Redesigning a nanobody against a DUF1462 family protein

The target was a DUF1462 family protein from Syntrophomonadaceae.

Target sequence: MTDERVLVEVFNGTQVPSGCDCTSCPSASGCGPATSQQEMANKLTEDLREAFGSQVEVRYIDVDKEGLDNYPVMSQVLQRGYPYPITVINGEPRYAGGIMVAEVKQSITQILGKQE

Starting nanobody: QVQLQESGGGLVQAGGSLRLTCALSERTISSYNLGWFRQPPGKEREFVASLDWYSGITHYTDSVKGRFTISRDNAENTLYLQMNSLKTEDTAVYYCAADRIVSPPGGGLYDYWGQGTQVTVSS

The two are predicted to dock like this:
């Protein structure tokens, strides 16, 4: 809470909020299986820790295990039709449909540049 | 709610250049991923270029790479598309669009759209 670190949370899974109808949702490729995205999330974690050390905290959230009840902002993002995985930086959803390593690293660099 | 207004379209000869402008009405523009799309005559709207305002990273569709440049001016809340070496196949209505969440190139659900500006490239 009082940390100056950047929090990166990667939400992944197959669970969607009730009321999402696959026939009316956008046909996004992100509705596919999540297994290779777990490997990419692990790579992101390694890359961010290597680049930023203790200035970044990375969490991976398996939505199929944790559910969406504690993540109402995530439910809203999913209801809009954004596909997993979804990357949240300091509580704000920023990326969806893939692990976008270069973009995440630059976002963190800009955040850390403003904190100094 | 952001509002978008394109300008700068017109008639240009092949090989020429044109700069499109998209004026944005909201001061919180730094929270948006911005893009240019185009709709050629009789075809569906297609992705041209995007800029993640937060990270500054840009993406381009292959057919415009090296010829088009997306950029922004934070002080003026303005997005640009510089179009060089124009070809007749670049003829389309060009739209700017905004999205709060960045998706891989060509994706995204862009909620906010401008009205479009016509670009016509003559041979």
């Amino acid at each position: 809470m009082t940390d100056e670190r950047v929090l990166v949370e990667v939400f992944n899974g197959t669970q969607v909020p009730s009321g999402c109808d696959c026939t009316s949702c956008p046909s996004a490729s992100g509705c596919g299986p999540a297994t290779s995205q777990q490997e990419m999330a692990n790579k992101l974690t390694e890359d961010l820790r290597e680049a930023f050390g203790s200035q970044v905290e990375v969490r991976y959230i398996d939505v199929d295990k944790e559910g969406l009840d504690n993540y109402p902002v995530m439910s809203q993002v999913l209801q809009r039709g954004y596909p997993y995985p979804i990357t949240v930086i300091n509580g704000e959803p920023r990326y969806a449909g893939g692990i976008m390593v270069a973009e995440v690293k630059q976002s963190i660099t800009q955040i850390l540049g403003k904190q100094e | 709610q952001v509002q978008l207004q394109e300008s700068g379209g017109g008639l240009v000869q092949a090989g020429g250049s044109l700069r499109l402008t998209c004026a944005l009405s909201e001061r919180t523009i730094s929270s948006y991923n911005l893009g240019w799309f185009r709709q050629p005559p009789g075809k569906e709207r297609e992705f041209v270029a995007s800029l993640d305002w937060y990270s500054g990273i840009t993406h381009y569709t292959d057919s415009v790479k090296g010829r088009f440049t997306i950029s922004r001016d934070n002080a003026e809340n303005t997005l640009y598309l510089q179009m060089n070496s124009l070809k007749t196949e670049d003829t389309a209505v060009y739209y700017c669009a905004a999205d709060r969440i960045v998706s891989p190139p060509g994706g995204g659900l862009y909620d906010y759209w401008g009205q479009g500006t016509q670009v016509t490239v003559s041979s």

All structures and binding outcomes described here were computed by a model, and none was measured.

The first variant combined Y54V in the binder's CDR2 loop with D99S and G107Y in CDR3. Y54 had rested against target R94 and S107, D99 had hydrogen-bonded to target Y82, and G107 had no consistent partner. Compared with the starting nanobody, this was predicted to be the stronger binder, and it became the working design. V54 gave up target R94, Y107 settled against target P83, and binder D111 took over the hydrogen bond to Y82. The added ring contact or the new bonding partner may have helped, but their effects could not be separated here.

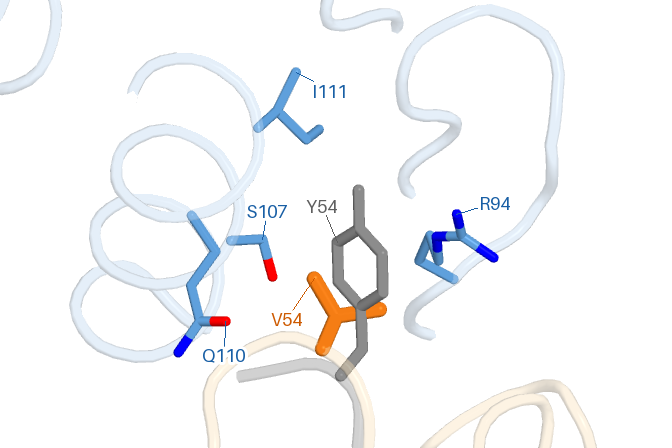
Y54V beside target R94, S107 and Q110, with the old side chain gray, the new one orange and target residues blue. Only one of the repeated predictions is pictured each time, with dashes for its possible hydrogen bonds; the text goes by what most predictions agree on, which may be fewer bonds.

Next came S99P and R100Y in CDR3, where S99 had grazed target Y82 and R100 had skimmed target E92, P93 and R94. According to the model, the pair likely diminished binding, and it was dropped. Yet Y100 hydrogen-bonded to target Q76 and lay against V77, R80, Y82 and P93. Those added contacts did not explain the loss, though proline may have strained the loop.

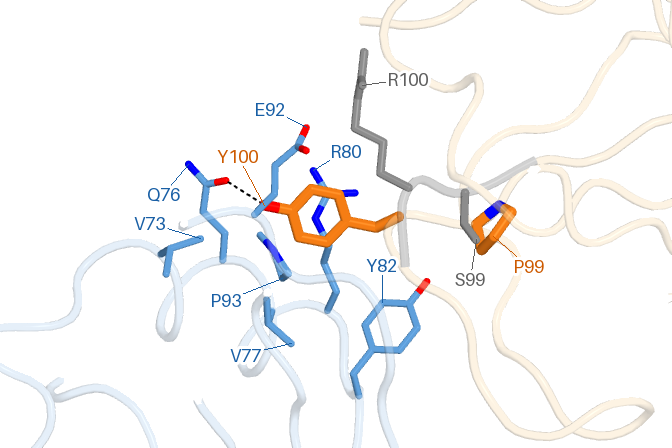
R100Y and S99P near target Q76, V77, R80, Y82 and P93.

D52N removed the charge from a CDR2 residue that hydrogen-bonded to target Y95. The model reported essentially unaltered binding, so D52 stayed. N52 found no lasting partner, while binder S99 gained a hydrogen bond to target Y82, so small losses and gains may have cancelled.

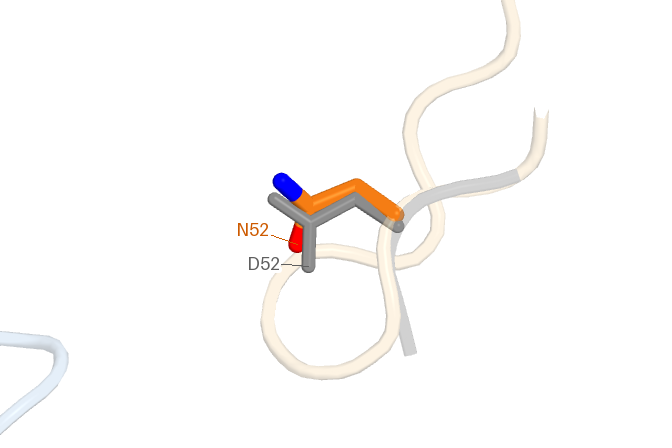
D52N, with the old binder superimposed on the new pose and no target residue near enough to draw.

D52N was then paired with V54Y. D52 had bonded to target Y95, while V54 had touched target S107 and made a backbone hydrogen bond with Q110. Predicted affinity held about level, and the working design stood. Y54 lay along the target helix at Q106, S107 and Q110, and N52 only brushed E103. The broader packing perhaps just made up for the missing hydrogen bonds.

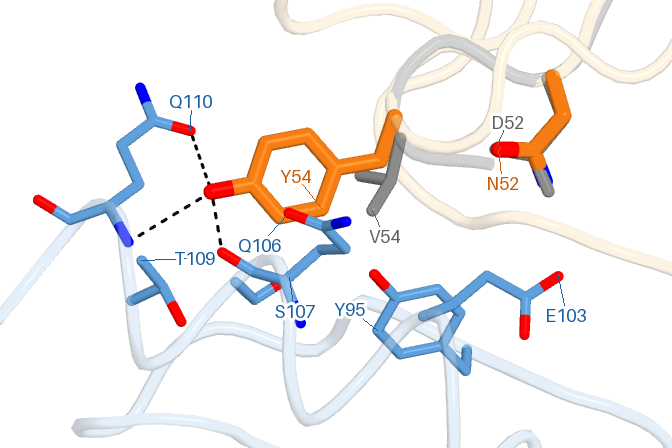
V54Y and D52N near target Y95, E103, Q106, S107 and Q110, with the old binder superimposed on the new pose.

W53S removed a bulky CDR2 ring that had leaned on target R94. Against the working design, this variant was computed to be the stronger binder, and it was carried forward. S53 made no regular contact, and binder V54 came away from target S107. Lost contacts hardly explain a gain, but the tryptophan may have hindered the loop from seating comfortably.

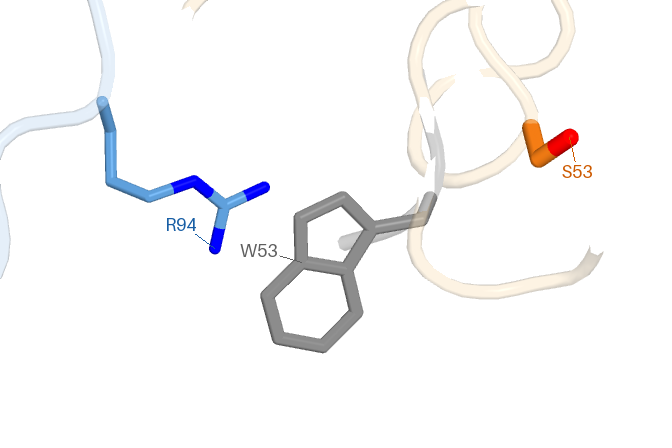
W53S beside target R94.

S99F and D111F put aromatic rings on both sides of CDR3. S99 had only grazed target Y82, but D111 had hydrogen-bonded to it and formed a salt bridge with target R80. The model indicated greatly diminished binding, and neither substitution was kept. It could not place the binder reliably. Phenylalanine can supply neither of the aspartate's polar interactions, a plausible cause, although crowding at position 99 could also have contributed.

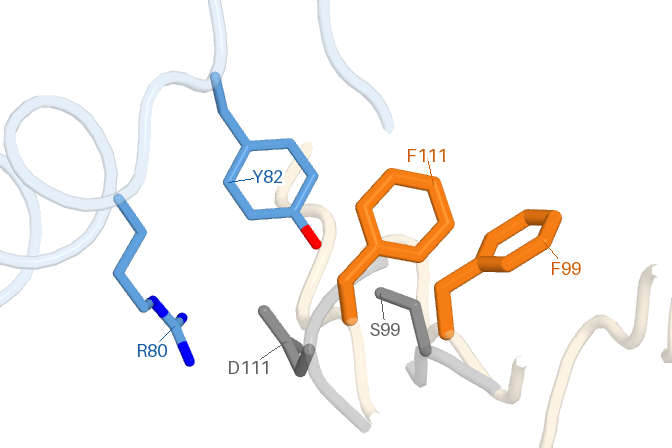
D111F and S99F overlaid on the earlier design's pose, beside target R80 and Y82.

D52N returned, now next to S53, in a design where D52 only brushed target E103. Modelled binding was about unchanged, and the substitution was again left out. N52 lightly touched target Y95 and E103, and binder R100 sat near the similarly charged target R94. The charge at position 52 seemed to matter little by itself.

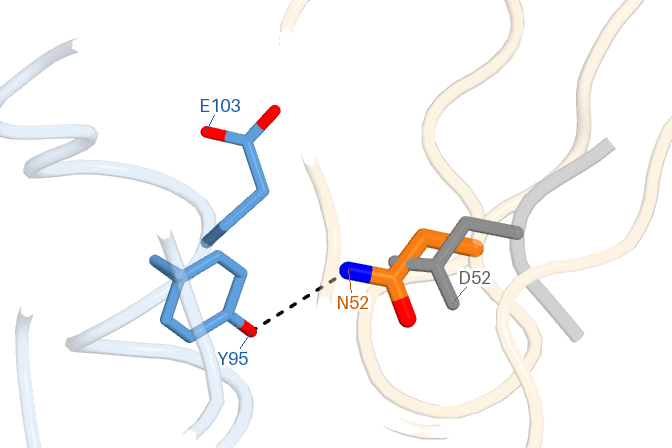
D52N near target Y95 and E103.

S99D restored the original CDR3 aspartate in place of a serine that scarcely reached target Y82. Predicted affinity decreased, so S99 remained. D99 regained its hydrogen bond to Y82, while binder D111 lost its own. The acids apparently competed for the tyrosine, with D111 the more useful partner, which suggests that D99S had contributed to the first variant's gain.

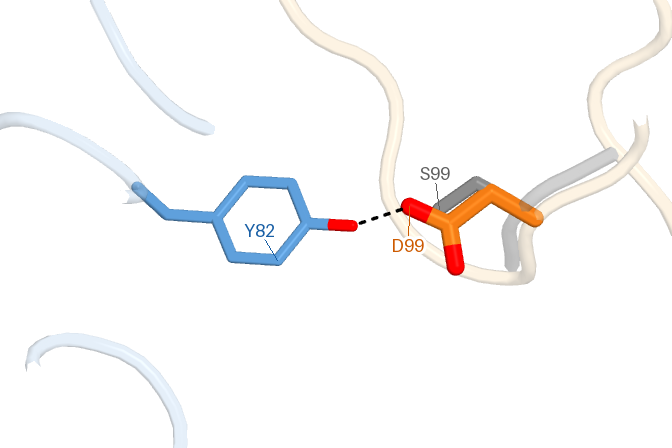
S99D beside target Y82.

L109G stripped the side chain from a CDR3 leucine that lay against target G81 and Y82 and made a backbone hydrogen bond with the latter. The variant was expected to bind more loosely and was set aside. G109 hardly reached Y82, and contacts shifted as far away as binder V54, which lost its backbone bond with target Q110. Leucine probably both covered this patch and steadied the loop in a way that flexible glycine could not.

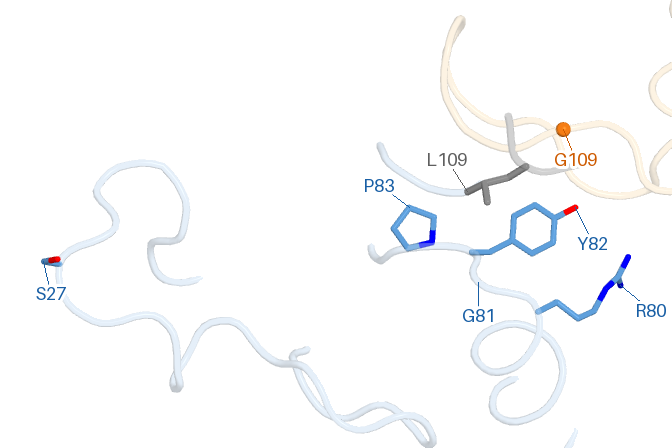
L109G near target R80, G81, Y82 and P83.

P104M replaced a CDR3 proline that sat against target G97 and M100. The variant was predicted to bind much like the working design, which kept its proline. M104 touched target G97 and G98 and formed a main-chain hydrogen bond with A96. Methionine has the backbone NH that proline lacks, but any benefit may have been offset by lost rigidity and lost contact with M100.

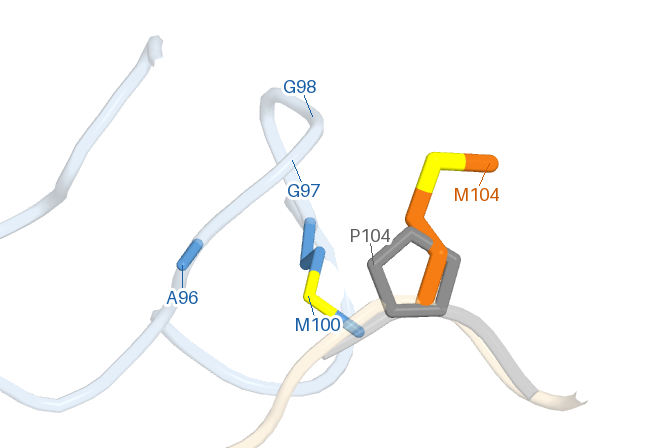
P104M beside target A96, G97, G98 and M100.

V102P, P104M and Y107G came together in CDR3. V102 had paired its backbone with those of target R94 and A96, P104 had touched target G97 and M100, and Y107 had covered target P83. This was computed to be a far weaker binder, with no dependable bound arrangement, and it was discarded. Since P104M alone had been tolerated, suspicion fell on the missing tyrosine ring and especially on P102, which cannot donate a backbone hydrogen bond.

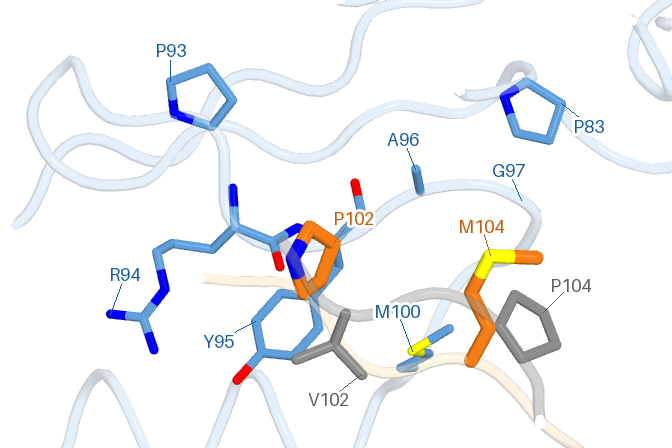
V102P and P104M overlaid on the earlier design's pose, near target R94, Y95, A96, G97 and M100.

Another variant combined I57K in CDR2 with S99G and Y107P in CDR3. I57 had rested on target E103, S99 had grazed target Y82, and Y107 had met target P83. By the model's account, binding likely fell sharply, and the working design stayed as it was. No trustworthy complex emerged. Lysine might seem a good match for a glutamate, but any such benefit could have been swamped by glycine and proline reshaping CDR3.

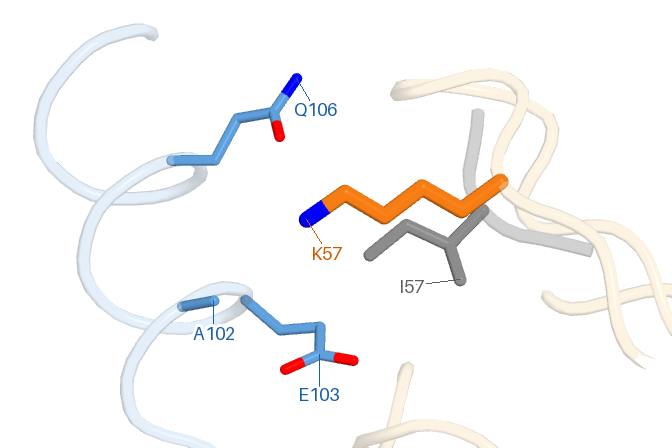
I57K overlaid on the earlier design's pose, near target A102, E103 and Q106.

P104L and Y107F altered the CDR3 residues touching target G97 and M100, and target P83, respectively. The model returned severely impaired binding, and both were dropped. There was no reliable structure to explain so large a loss from such modest changes. A branched leucine may fit where proline and methionine did only with difficulty, or the tyrosine hydroxyl may have mattered.

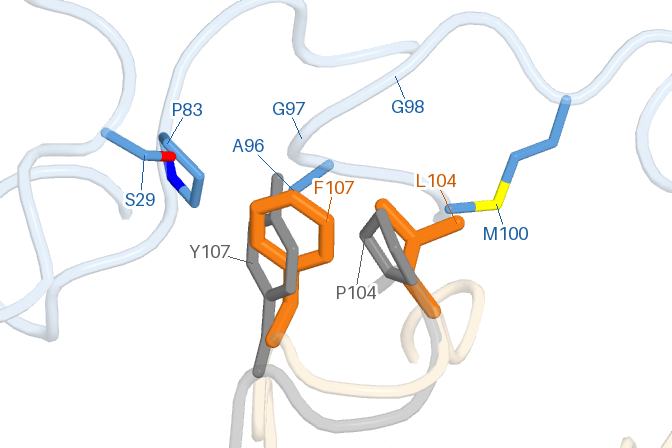
P104L and Y107F overlaid on the earlier design's pose, near target P83, G97 and M100.

Y107L and L109A shrank the CDR3 side chains covering the target loop at G81, Y82 and P83. Computed affinity dropped steeply, so neither was retained. L107 had no persistent contact, A109 still touched target Y82, and binder V54 lost its backbone bond with target Q110. Together with L109G, this suggested that the target loop needs substantial side chains against it.

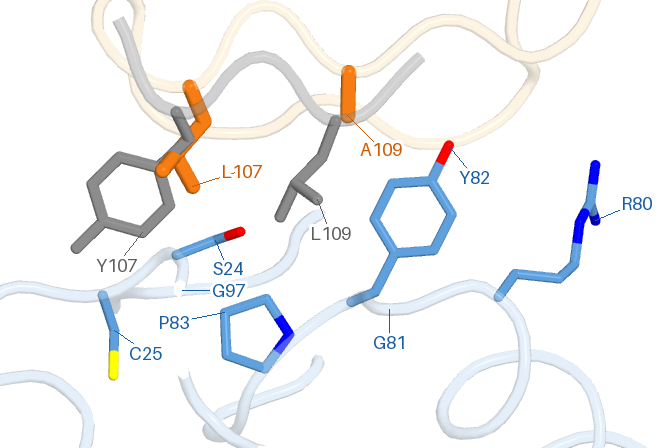
L109A and Y107L near target R80, G81, Y82 and P83.

S99R, R100K and Y107F followed, all in CDR3. S99 had lightly met target Y82, R100 had made a backbone hydrogen bond with target R94, and Y107 had leaned on target P83. The variant was predicted to bind much more loosely and was abandoned. Its position on the target was uncertain. Arginine may have crowded position 99, and Y107F had appeared in another large loss, but neither was tested alone.

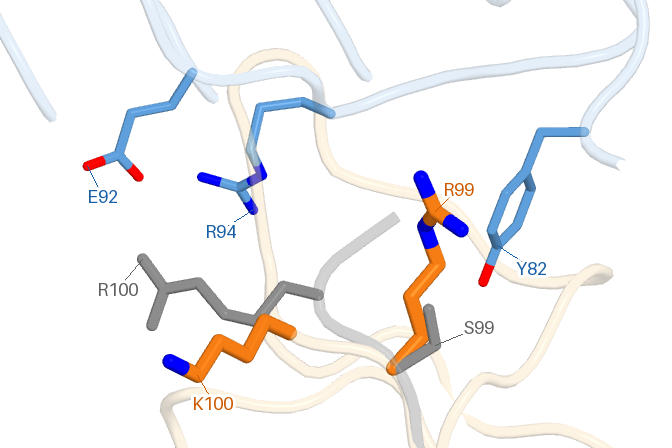
R100K and S99R overlaid on the earlier design's pose, near target Y82, E92 and R94.

I101H, V102I and Y107P changed the middle of CDR3. I101 had nestled among target V77, Y82, P93 and Y95, V102 had paired with the target strand at R94 and A96, and Y107 had touched target P83. Relative to the working design, this was modelled as a far weaker binder and went no further. No convincing placement was found. Putting polar histidine in a hydrophobic pocket was one likely cost, though the other substitutions could have shared the blame.

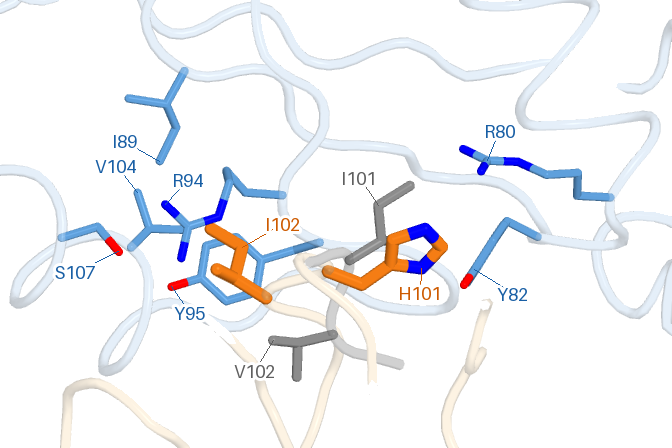
V102I and I101H overlaid on the earlier design's pose, near target R80, Y82, R94 and Y95.

D52N and V54Y were combined again, this time flanking S53 in CDR2. D52 had only brushed target E103, and V54 had made a backbone hydrogen bond with target Q110. The model indicated greatly enhanced binding, and the variant became the working design. N52 hydrogen-bonded to target Y95, and Y54 lay against target R94, where an aromatic ring suits arginine's flat, charged end. The same pair had made no difference alongside binder W53, which itself rested on R94, so removing the tryptophan probably freed that spot. D52N alone had been neutral, pointing to the tyrosine or to cooperation between the two.

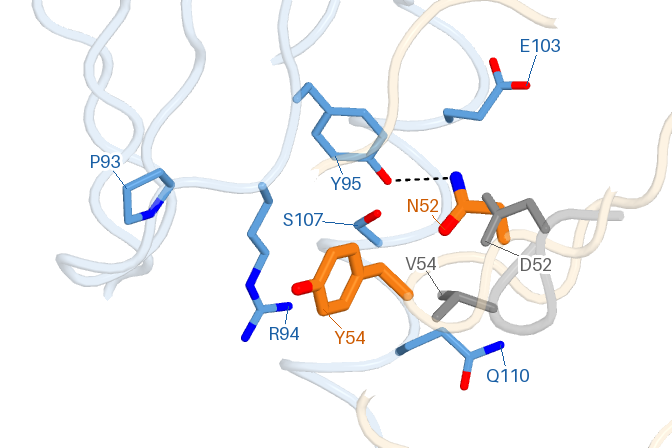
V54Y and D52N near target R94, Y95, E103 and Q110.

I57G and I101F trimmed one isoleucine and enlarged another. In CDR2, I57 had lain against target E103 and Q106, while in CDR3, I101 had filled the pocket of target V77, Y82, P93, Y95 and A96. The prediction was badly impaired binding, and both isoleucines stayed. The model settled on no clear complex. Phenylalanine may have overfilled the pocket, glycine may have loosened the hold on the helix, or both.

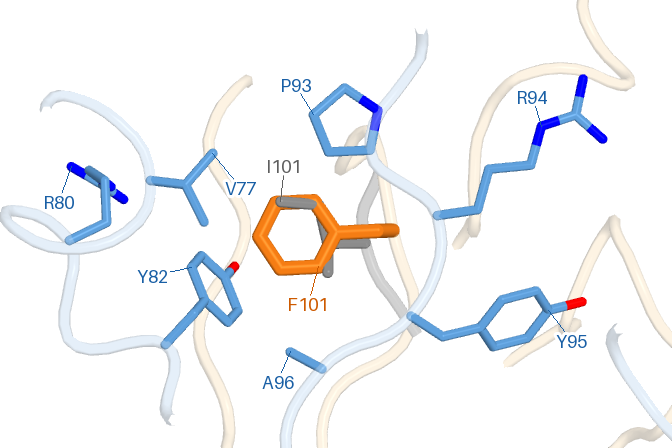
I101F among target V77, Y82, P93, Y95 and A96.

V102F, S103F and P104W put a run of aromatic residues into CDR3. V102 had paired with the target strand and touched Y95, S103 had skimmed target Y82, A96 and M100, and P104 had met target G97 and M100. Predicted affinity decreased sharply, and the variant was rejected. Even so, F102 kept the backbone pairing, F103 pressed against target Y82, P83, A96 and G97, and W104 hydrogen-bonded to the backbone of G97. The contacts left the loss unexplained, although so much bulk might have strained the loop.

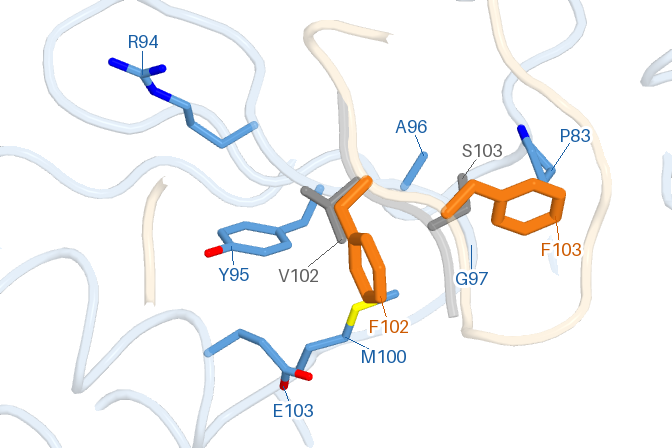
V102F and S103F near target P83, R94, Y95, A96, G97 and M100.

The best design overall carried D52N, W53S, D99S and G107Y, with position 54 back at its original tyrosine. It was predicted to bind far better than the starting nanobody, with a confidently modelled interface.

Final sequence: QVQLQESGGGLVQAGGSLRLTCALSERTISSYNLGWFRQPPGKEREFVASLNSYSGITHYTDSVKGRFTISRDNAENTLYLQMNSLKTEDTAVYYCAASRIVSPPGYGLYDYWGQGTQVTVSS

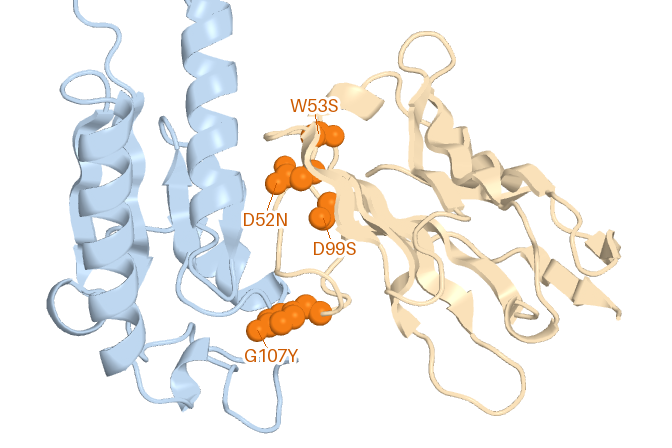
The final complex, with the target pale blue, the binder pale orange and side chains that differ from the start as orange spheres.

Against this target, the predictions favor a CDR3 that pairs backbone to backbone with target R94 and A96 through binder V102, while a medium-sized hydrophobic residue, I101, fills the neighboring pocket. Proline or methionine serves at binder position 104. At target R80 and Y82, they favor an acid at binder position 111, a leucine at 109 and a small serine at 99 that leaves the hydrogen bond to D111. Tyrosine looks safest at binder position 107, although it was only ever changed alongside other residues.

In CDR2, the favored arrangement has N52 bonding to target Y95 and Y54 resting on target R94, with a small residue between them. Binder S55 and I57 cover target E103 and Q106, and binder H59 hydrogen-bonds to E103.

The predictions argue against tryptophan at binder position 53, aspartate at 99 and glycine at 109. Less directly, because the substitutions came in groups, they discourage new prolines in CDR3, histidine or phenylalanine at 101, and a cluster of large rings at 102 to 104. They favor preserving the fit of this loop over simply adding contacts to it.